User: The target is ArsD, the arsenical resistance operon transcriptional repressor from Enterococcus.

Target sequence: MIISYYVFDQIDDEELFIFKSLHEDFATKEFYNRTNVKKLETNLFILSNSIKPFIENSEIFELLRREDIKSLPIIEIDKQIVKIGNYLSLEELSELTGIGMSVQRKD

Starting minibinder: SFRARLEALREKWRRKVDERFSSPEERRLYKAQVDAIVDYVERLGPAFPADELEPGRRLIILHPPGFEELAEELAAIEAQ

Folding the sequences together gives this model.
Amino acid sequence: MIISYYVFDQIDDEELFIFKSLHEDFATKEFYNRTNVKKLETNLFILSNSIKPFIENSEIFELLRREDIKSLPIIEIDKQIVKIGNYLSLEELSELTGIGMSVQRKD
Amino acid sequence: SFRARLEALREKWRRKVDERFSSPEERRLYKAQVDAIVDYVERLGPAFPADELEPGRRLIILHPPGFEELAEELAAIEAQ
């Protein structure tokens, strides 16, 4: 399973932060991959850093051309767009990956 | 003590893994996740989560699916 986030920039958003934490946790993904039939891969593509991933994906590029940056974030799973204009929630990401996720906050 | 409470949580939630998952592969995976999160909290010490979190900061805890209560119990283990 390949989860790809296409985002405009790295803003302070909780749902983006949840995905980034998974994306950066190589130990959890490695352990998941050893014990599961389906491999887990994550990509984070940031338009303000590089346009290349956005133009190389024709479906993403066409959405950006029609809807402009309002279409971002765009989320693909196994090359199928599953979200436009919104991030995956904690619950959705957890259900898709089989990885439990909890947020600790200090008020 | 803080470490005694952590070990009690480790044992409790390792047993919960056996209760909730029947696959040997899932049991091994999820016991390793319980161990990893408990080891992380032990390394941070009794000030967890207070020392880890400043106002407005977030920490993401990865755990077995359906084990949100473990994350809550770990967060509540702060010094008494």
């Amino acid at each position: 399973m390949i989860i790809s986030y296409y985002v405009f920039d790295q803003i302070d958003d909780e749902e983006l932060f949840i995905f980034k934490s998974l994306h950066e946790d190589f130990a959890t993904k490695e352990f998941y991959n050893r014990t599961n039939v389906k491999k887990l891969e994550t990509n984070l593509f940031i338009l303000s850093n590089s346009i290349k991933p956005f133009i190389e994906n024709s479906e993403i590029f066409e959405l950006l051309r029609r809807e402009d940056i309002k279409s971002l974030p765009i989320i693909e799973i196994d090359k199928q767009i599953v979200k436009i204009g919104n991030y995956l929630s904690l619950e959705e990401l957890s259900e898709l990956t089989g990885i439990g996720m909890s947020v600790q906050r200090k008020d | 003590s803080f470490r005694a409470r952590l070990e009690a949580l480790r044992e409790k939630w390792r047993r919960k893994v056996d209760e909730r998952f029947s696959s040997p592969e899932e049991r091994r995976l999820y016991k390793a996740q319980v161990d990893a999160i408990v080891d992380y909290v032990e390394r941070l010490g009794p000030a967890f989560p207070a020392d880890e979190l400043e106002p407005g900061r977030r920490l993401i805890i990865l755990h077995p699916p359906g084990f949100e209560e473990l994350a809550e119990e770990l967060a509540a283990i702060e010094a008494q």

Model: All structures and outcomes here are computed predictions, untested by experiment.

User: Does the binder mutant with Leu59→Phe and Ile60→Lys show enhanced affinity over the starting baseline?

Model: No, predicted affinity is diminished. In the binder's strand, Leu59 makes a backbone hydrogen bond with target Gln104, while Ile60 rests against target Phe17, Ile18, Ser21 and Val103. The mutant cannot be placed reliably. Burying lysine's charge in that largely nonpolar patch is a plausible cost, though the phenylalanine may contribute.

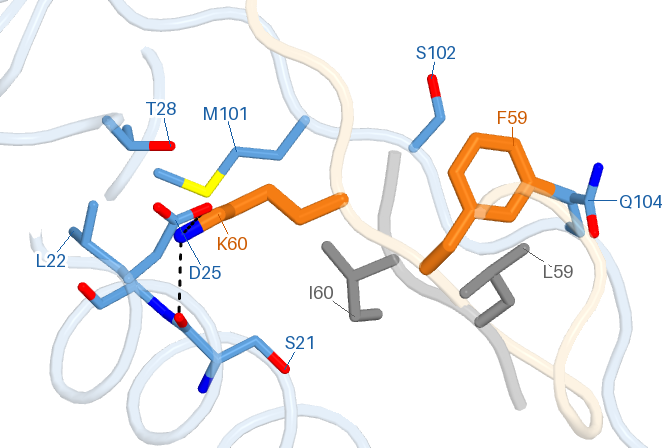
Leu59→Phe and Ile60→Lys, with old side chains gray, new ones orange, and target residues including Ser21 and Gln104 blue. In every panel, a dashed line is a polar contact in that particular model; the text goes by what most predictions agree on, which may be fewer bonds.

User: Do Arg58→Leu and His63→Tyr make the binder bind better?

Model: No, it is predicted to bind worse. Binder Arg58 forms a salt bridge with target Asp12 and touches Glu14, Phe17 and Val103. Farther along the strand, binder His63 hydrogen-bonds to target Gly100 and Ser102. The mutant has no dependable pose. Losing a positive charge beside acidic residues could hurt, but this pair does not separate the two effects.

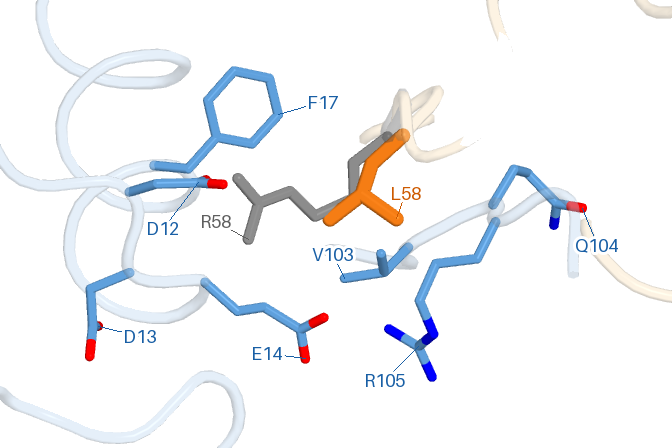
Arg58→Leu, overlaid on the baseline pose, near target Asp12, Glu14 and Phe17.

User: Is the mutant with Leu59→Thr alone a stronger or weaker binder than the baseline?

Model: Weaker, by prediction. Binder Leu59 pairs with target Gln104 through its backbone, which threonine could also do, yet the mutant's placement is uncertain. The contacts do not explain the decline.

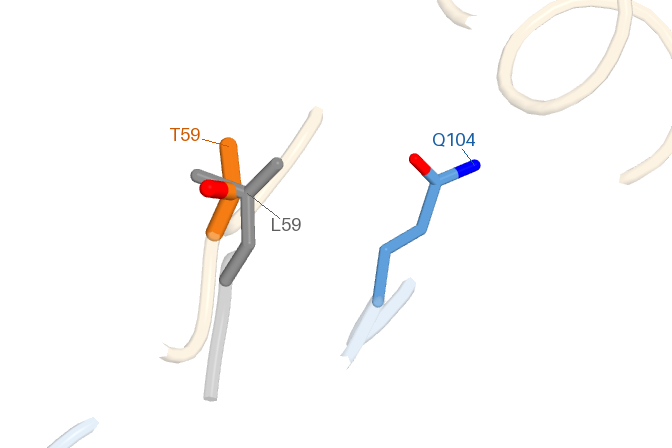
Leu59→Thr beside target Gln104.

User: Is Leu62→Phe expected to increase affinity?

Model: Yes, an increase is expected, and this becomes the baseline. On the binder's strand, phenylalanine keeps leucine's contacts with target Asp25, Thr28, Ile99 and Met101 and also reaches Ser21 and Leu22. The larger ring probably fills the space between the target's helix and strand more completely. The gain comes even though binder Leu29 loses touch with target Phe31, and binder Arg58 with target Val103.

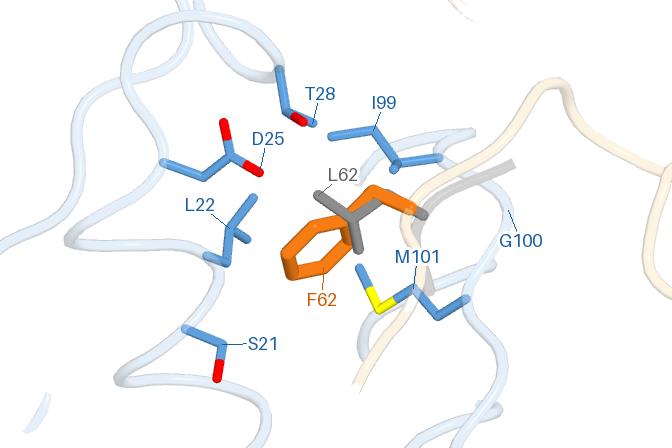
Leu62→Phe among target Ser21, Leu22, Asp25, Thr28, Ile99 and Met101.

User: Describe how the mutant with Pro55→Gly and His63→Tyr binds compared with the baseline.

Model: It is modelled to bind more tightly, so both mutations carry forward. Binder loop position 55 only grazes the target before and after. Binder Tyr63 retains the backbone bond to target Gly100 and the packing against Gly100 and Met101, but drops the hydrogen bond to Ser102. Target Phe31 now meets binder Tyr30 and Pro64 instead of Ala32. Either mutation could be responsible, though tyrosine's acceptance here casts suspicion on Arg58→Leu in the earlier pair.

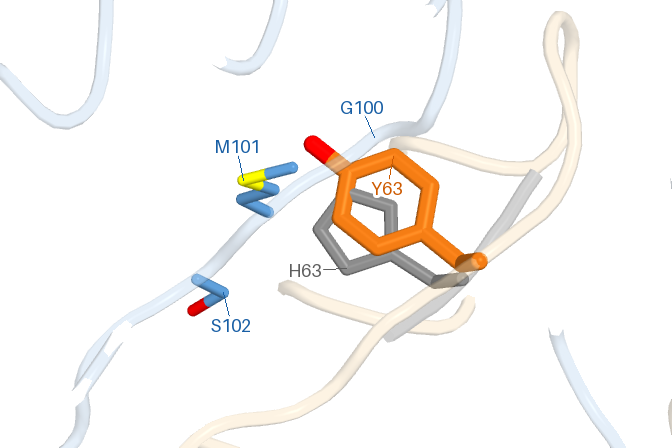
His63→Tyr beside target Gly100, Met101 and Ser102.

User: What outcome would you anticipate from Ile60→Val with Glu78→Leu?

Model: A large predicted improvement, giving a new baseline. Binder Ile60 has been touching target Phe17 and Val103, and the smaller valine contacts Ile18 and Ser21 as well. In the binder's third helix, position 78 trades a salt bridge with target Lys106 for packing against Gln104. Binder Gln33 gains a hydrogen bond to target Thr28, and binder Phe48 meets target Gln104 and Arg105. The binder may be seating more snugly overall, with neither mutation's share isolated.

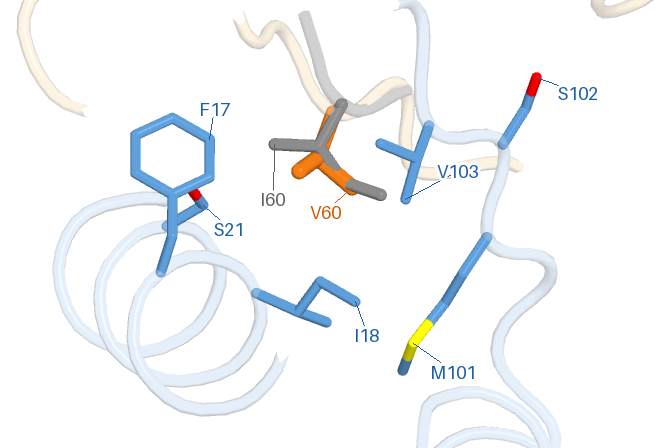
Ile60→Val among target Phe17, Ile18, Ser21 and Val103.

User: Does the mutant with Phe62→Tyr and Pro64→Tyr show enhanced affinity?

Model: No, predicted affinity is greatly diminished, and no reliable pose emerges. Binder Phe62 sits among target residues including Leu22, Ile99 and Met101, where an added hydroxyl may not fit. Binder Pro64 lies against target Phe31, and a bulky replacement could also disturb its loop.

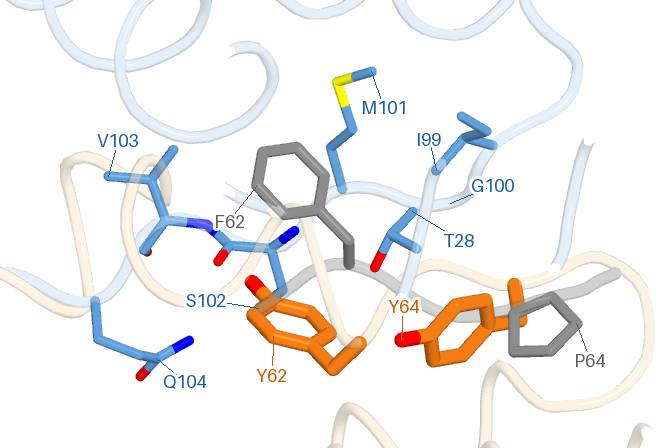
Phe62→Tyr and Pro64→Tyr, overlaid on the baseline pose, near target Thr28, Ile99 and Met101.

User: Do Asp51→Gly and Arg57→Gly make it bind better?

Model: No, computed binding stays about the same, and the baseline stands. Both are binder loop positions. Residue 51 has no lasting target contact in either form, and residue 57 bonds to target Lys106 backbone to backbone, which glycine does too. Both side chains appear dispensable here.

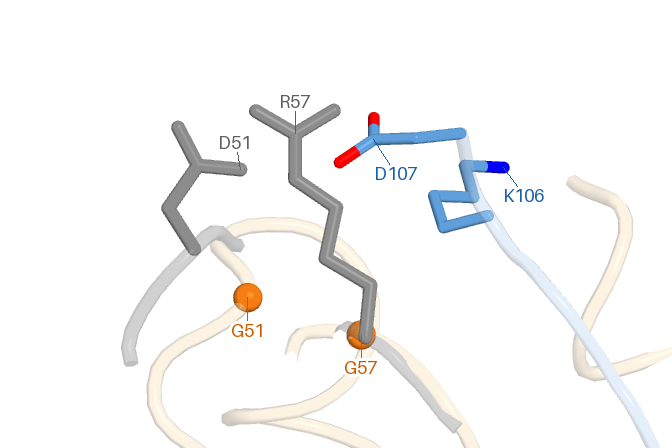
Asp51→Gly and Arg57→Gly near target Lys106 and Asp107.

User: Is the mutant with Glu54→Pro and Arg57→Gly stronger or weaker?

Model: Much weaker, in the prediction. Binder Glu54 has no persistent contact, and proline merely brushes target Phe17. Binder Gly57 keeps its bond to target Lys106. Binder Arg58 picks up target Arg105, while binder Gln33 loses its bond to target Thr28. Since the previous mutant tolerates the same glycine, proline's constraint on the loop is the likelier cause.

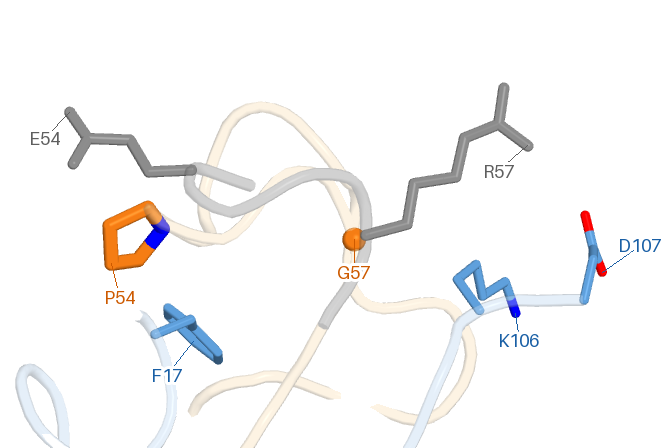
Glu54→Pro and Arg57→Gly near target Phe17 and Lys106.

User: Are Gln33→Leu and Arg57→Pro expected to increase affinity?

Model: No, a large decrease is expected. In the binder's second helix, Leu33 still touches target Phe31 but cannot hydrogen-bond to Thr28. Binder Pro57 keeps the backbone bond to target Lys106, yet binder Phe48 leaves target Gln104 and Arg105, and binder Arg58 stops packing against target Glu14. Both a lost polar group and a stiffened loop may matter.

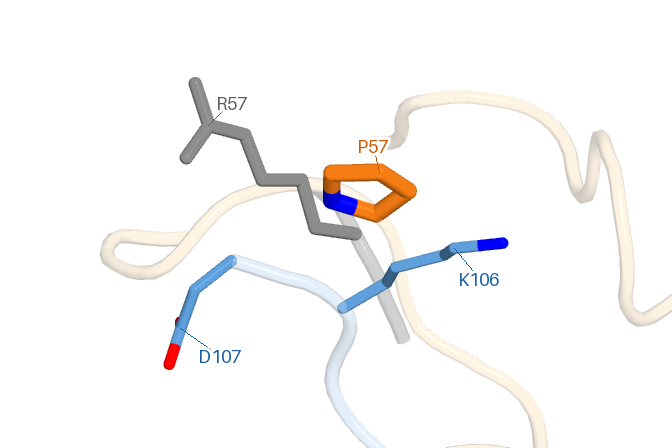
Arg57→Pro beside target Lys106 and Asp107.

User: How does the mutant with Val60→Thr and Phe62→Thr compare with the baseline?

Model: It is predicted to bind far more weakly, with no trustworthy placement. Threonine resembles valine in shape but brings a hydroxyl toward target Phe17 and Ile18. At binder position 62, it removes the ring that spans target Leu22 to Met101. Together they probably strip away much of the interface's hydrophobic core.

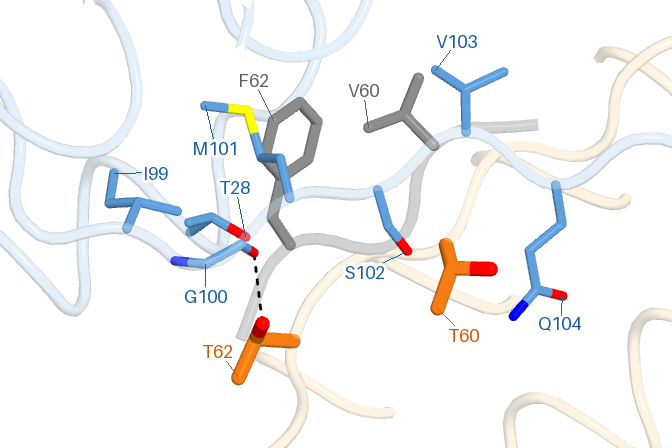
Val60→Thr and Phe62→Thr near target Thr28, Met101 and Val103.

User: What would you anticipate from Arg57→Pro with Arg58→Glu?

Model: A steep decline in predicted binding. Binder Arg58 forms salt bridges with target Asp12 and Glu14 and leans on Phe17, whereas glutamate contacts only target Arg105. Binder Pro57 loses the backbone bond to target Lys106, and binder Gln33 its bond to target Thr28. Repulsion from the acidic patch is a reasonable inference, possibly compounded by the proline.

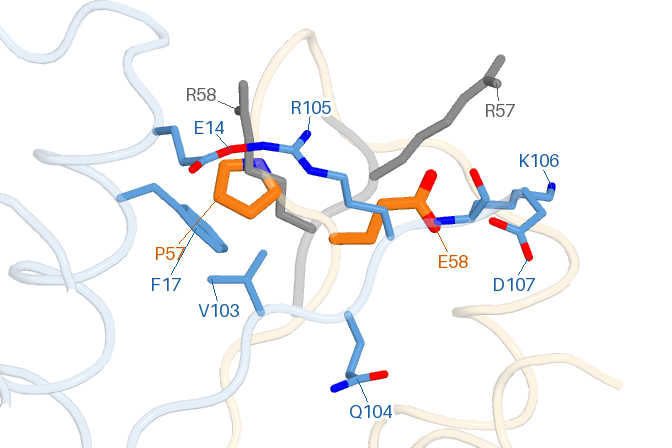
Arg57→Pro and Arg58→Glu near target Glu14, Phe17, Arg105 and Lys106.

User: Does the mutant with Tyr30→Leu and Leu59→Thr show enhanced affinity?

Model: No, modelled affinity is diminished. Binder Leu30, in the second helix, still meets target Phe31, and binder Thr59 still pairs with target Gln104. Binder Leu78 gains a backbone hydrogen bond to target Lys106, while binder Gln33 loses its bond to target Thr28. These shifts explain little, but the result agrees with the decline from Leu59→Thr alone.

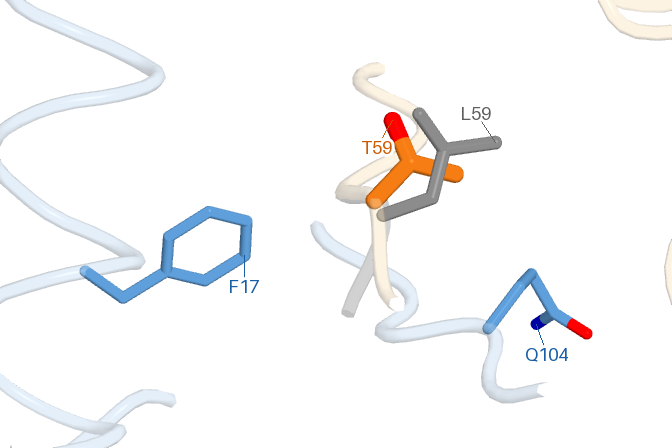
Leu59→Thr near target Phe17 and Gln104.

User: Do Tyr30→Arg and Gln33→Leu make it bind better?

Model: No, it is predicted to bind much worse. Binder Arg30 gives up tyrosine's contact with target Phe31, while binder Leu33 stays on that ring but lacks the bond to target Thr28. Binder Arg58 shifts its packing from target Glu14 to Arg105, and binder Glu54 gains a salt bridge with target Lys20. That apparently cannot offset the helix's lost contacts.

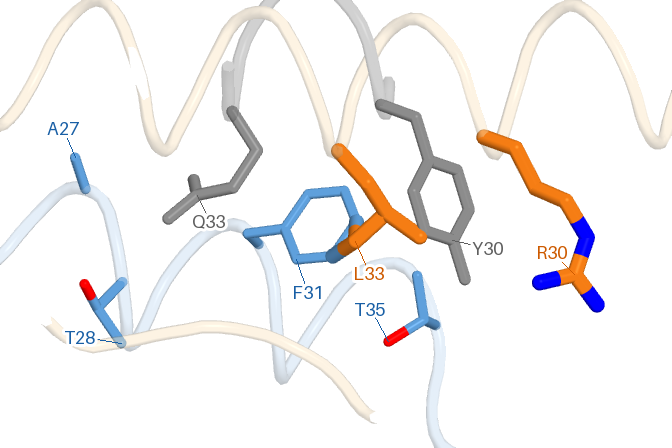
Tyr30→Arg and Gln33→Leu near target Thr28 and Phe31.

User: Is the mutant with Arg58→Gln and Val60→Gln stronger or weaker?

Model: Far weaker, by prediction, and its pose is unresolved. At binder position 58, glutamine lacks the charge that pairs with target Asp12 and Glu14. At 60, it brings a longer, polar side chain to target Phe17, Ile18 and Val103. Either could unseat the strand.

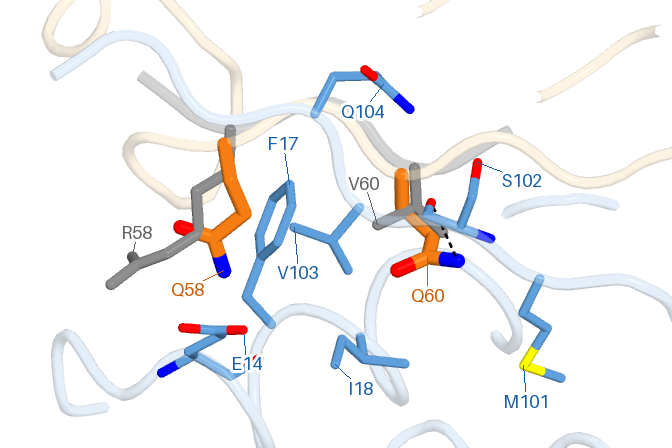
Arg58→Gln and Val60→Gln near target Glu14, Phe17, Ile18 and Val103.

User: Is Leu59→Met expected to increase affinity?

Model: No, little change is expected, and leucine stays. Methionine preserves the backbone bond to target Gln104 and adds packing against it. Binder Gln33 loses its bond to target Thr28 without a net penalty, so that bond alone is unlikely to explain the large declines seen so far.

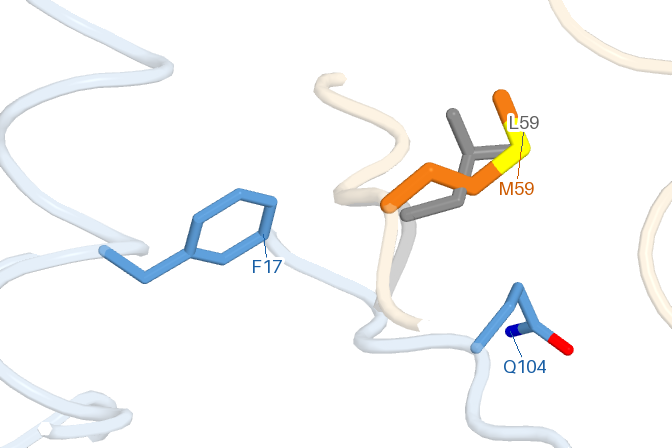
Leu59→Met near target Phe17 and Gln104.

User: Describe how the mutant with Pro49→Arg and Asp51→Gly compares with the baseline.

Model: It is predicted to bind more tightly and becomes the baseline. Neither original residue holds a steady target contact. Now Arg49, in the binder's second helix, makes a backbone hydrogen bond to target Lys106, which binder Gly51 lightly brushes. The pair may let this segment adjust toward the target's tail, although neither mutation is tested alone.

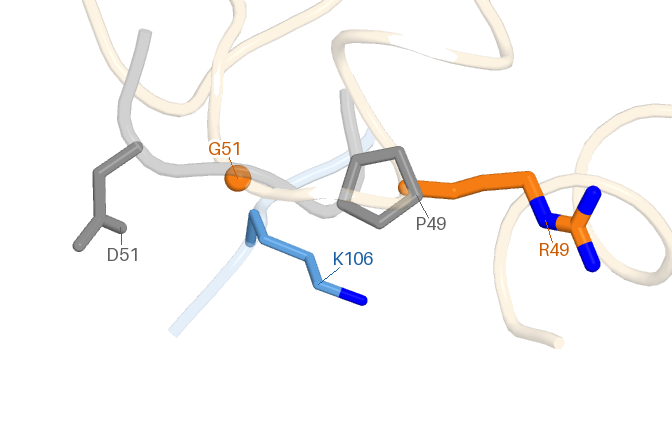
Pro49→Arg and Asp51→Gly beside target Lys106.

User: What would you anticipate from Tyr30→Leu with Gln33→Ser?

Model: A decline in computed binding. Both new binder residues still touch target Phe31, but the hydrogen bond to target Thr28 disappears. Serine may be too short to reach it, and the smaller side chains may cover the ring less well.

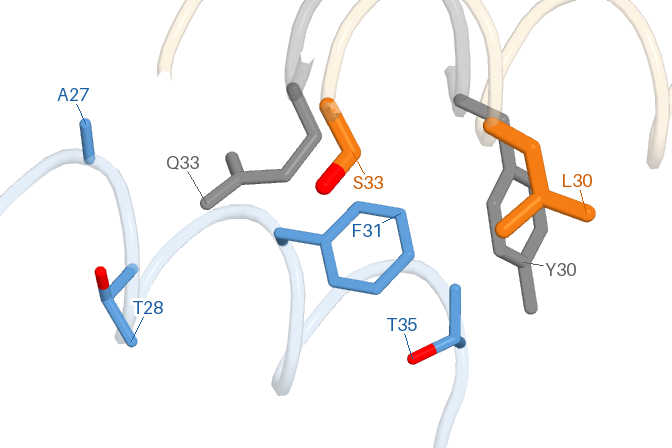
Tyr30→Leu and Gln33→Ser near target Thr28 and Phe31.

User: Does the Leu78→Ile mutant show enhanced affinity?

Model: No, predicted affinity is comparable, and the baseline is kept. Binder Leu78 now only skims target Gln104, as does isoleucine, so this peripheral position seems indifferent to the swap.

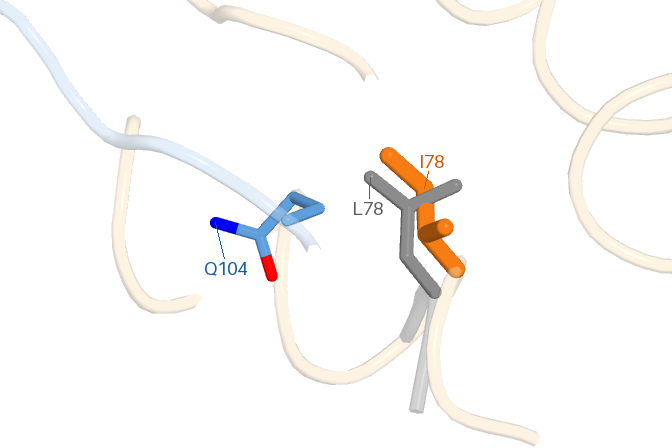
Leu78→Ile beside target Gln104.

User: Which design is best overall, and what does this target want from a binder?

Model: The best carries Pro49→Arg, Asp51→Gly, Pro55→Gly, Ile60→Val, Leu62→Phe, His63→Tyr and Glu78→Leu. It is predicted to bind far better than the start, with a confidently modelled interface.

Its sequence: SFRARLEALREKWRRKVDERFSSPEERRLYKAQVDAIVDYVERLGPAFRAGELEGGRRLVIFYPPGFEELAEELAAILAQ

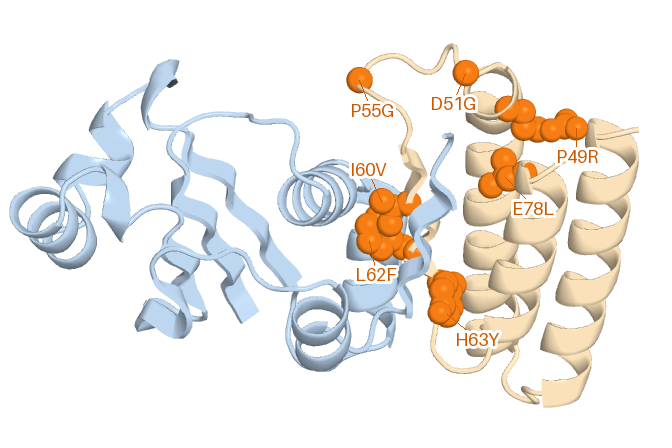
The whole final complex, with the target pale blue, the binder pale orange and side chains that differ from the start as orange spheres.

The predictions favor a binder whose residues 57, 59, 61 and 63 pair through their backbones with target Lys106, Gln104, Ser102 and Gly100. Between them, the favored side chains are arginine at 58 for target Asp12 and Glu14, a compact hydrophobic residue at 60 for target Phe17 and Ile18, and phenylalanine at 62 for the pocket around target Leu22 and Met101. Only that phenylalanine's gain is isolated by a single mutation.

Around this core, the predictions favor leucine or methionine at binder position 59, binder Tyr30, Gln33 and Pro64 against target Phe31, and binder Arg49 with Gly51 near target Lys106. They disfavor threonine at binder position 59. On the evidence of paired mutations, they also disfavor polar groups at 60 or 62, loss of the positive charge at 58, and proline at 54 or 57.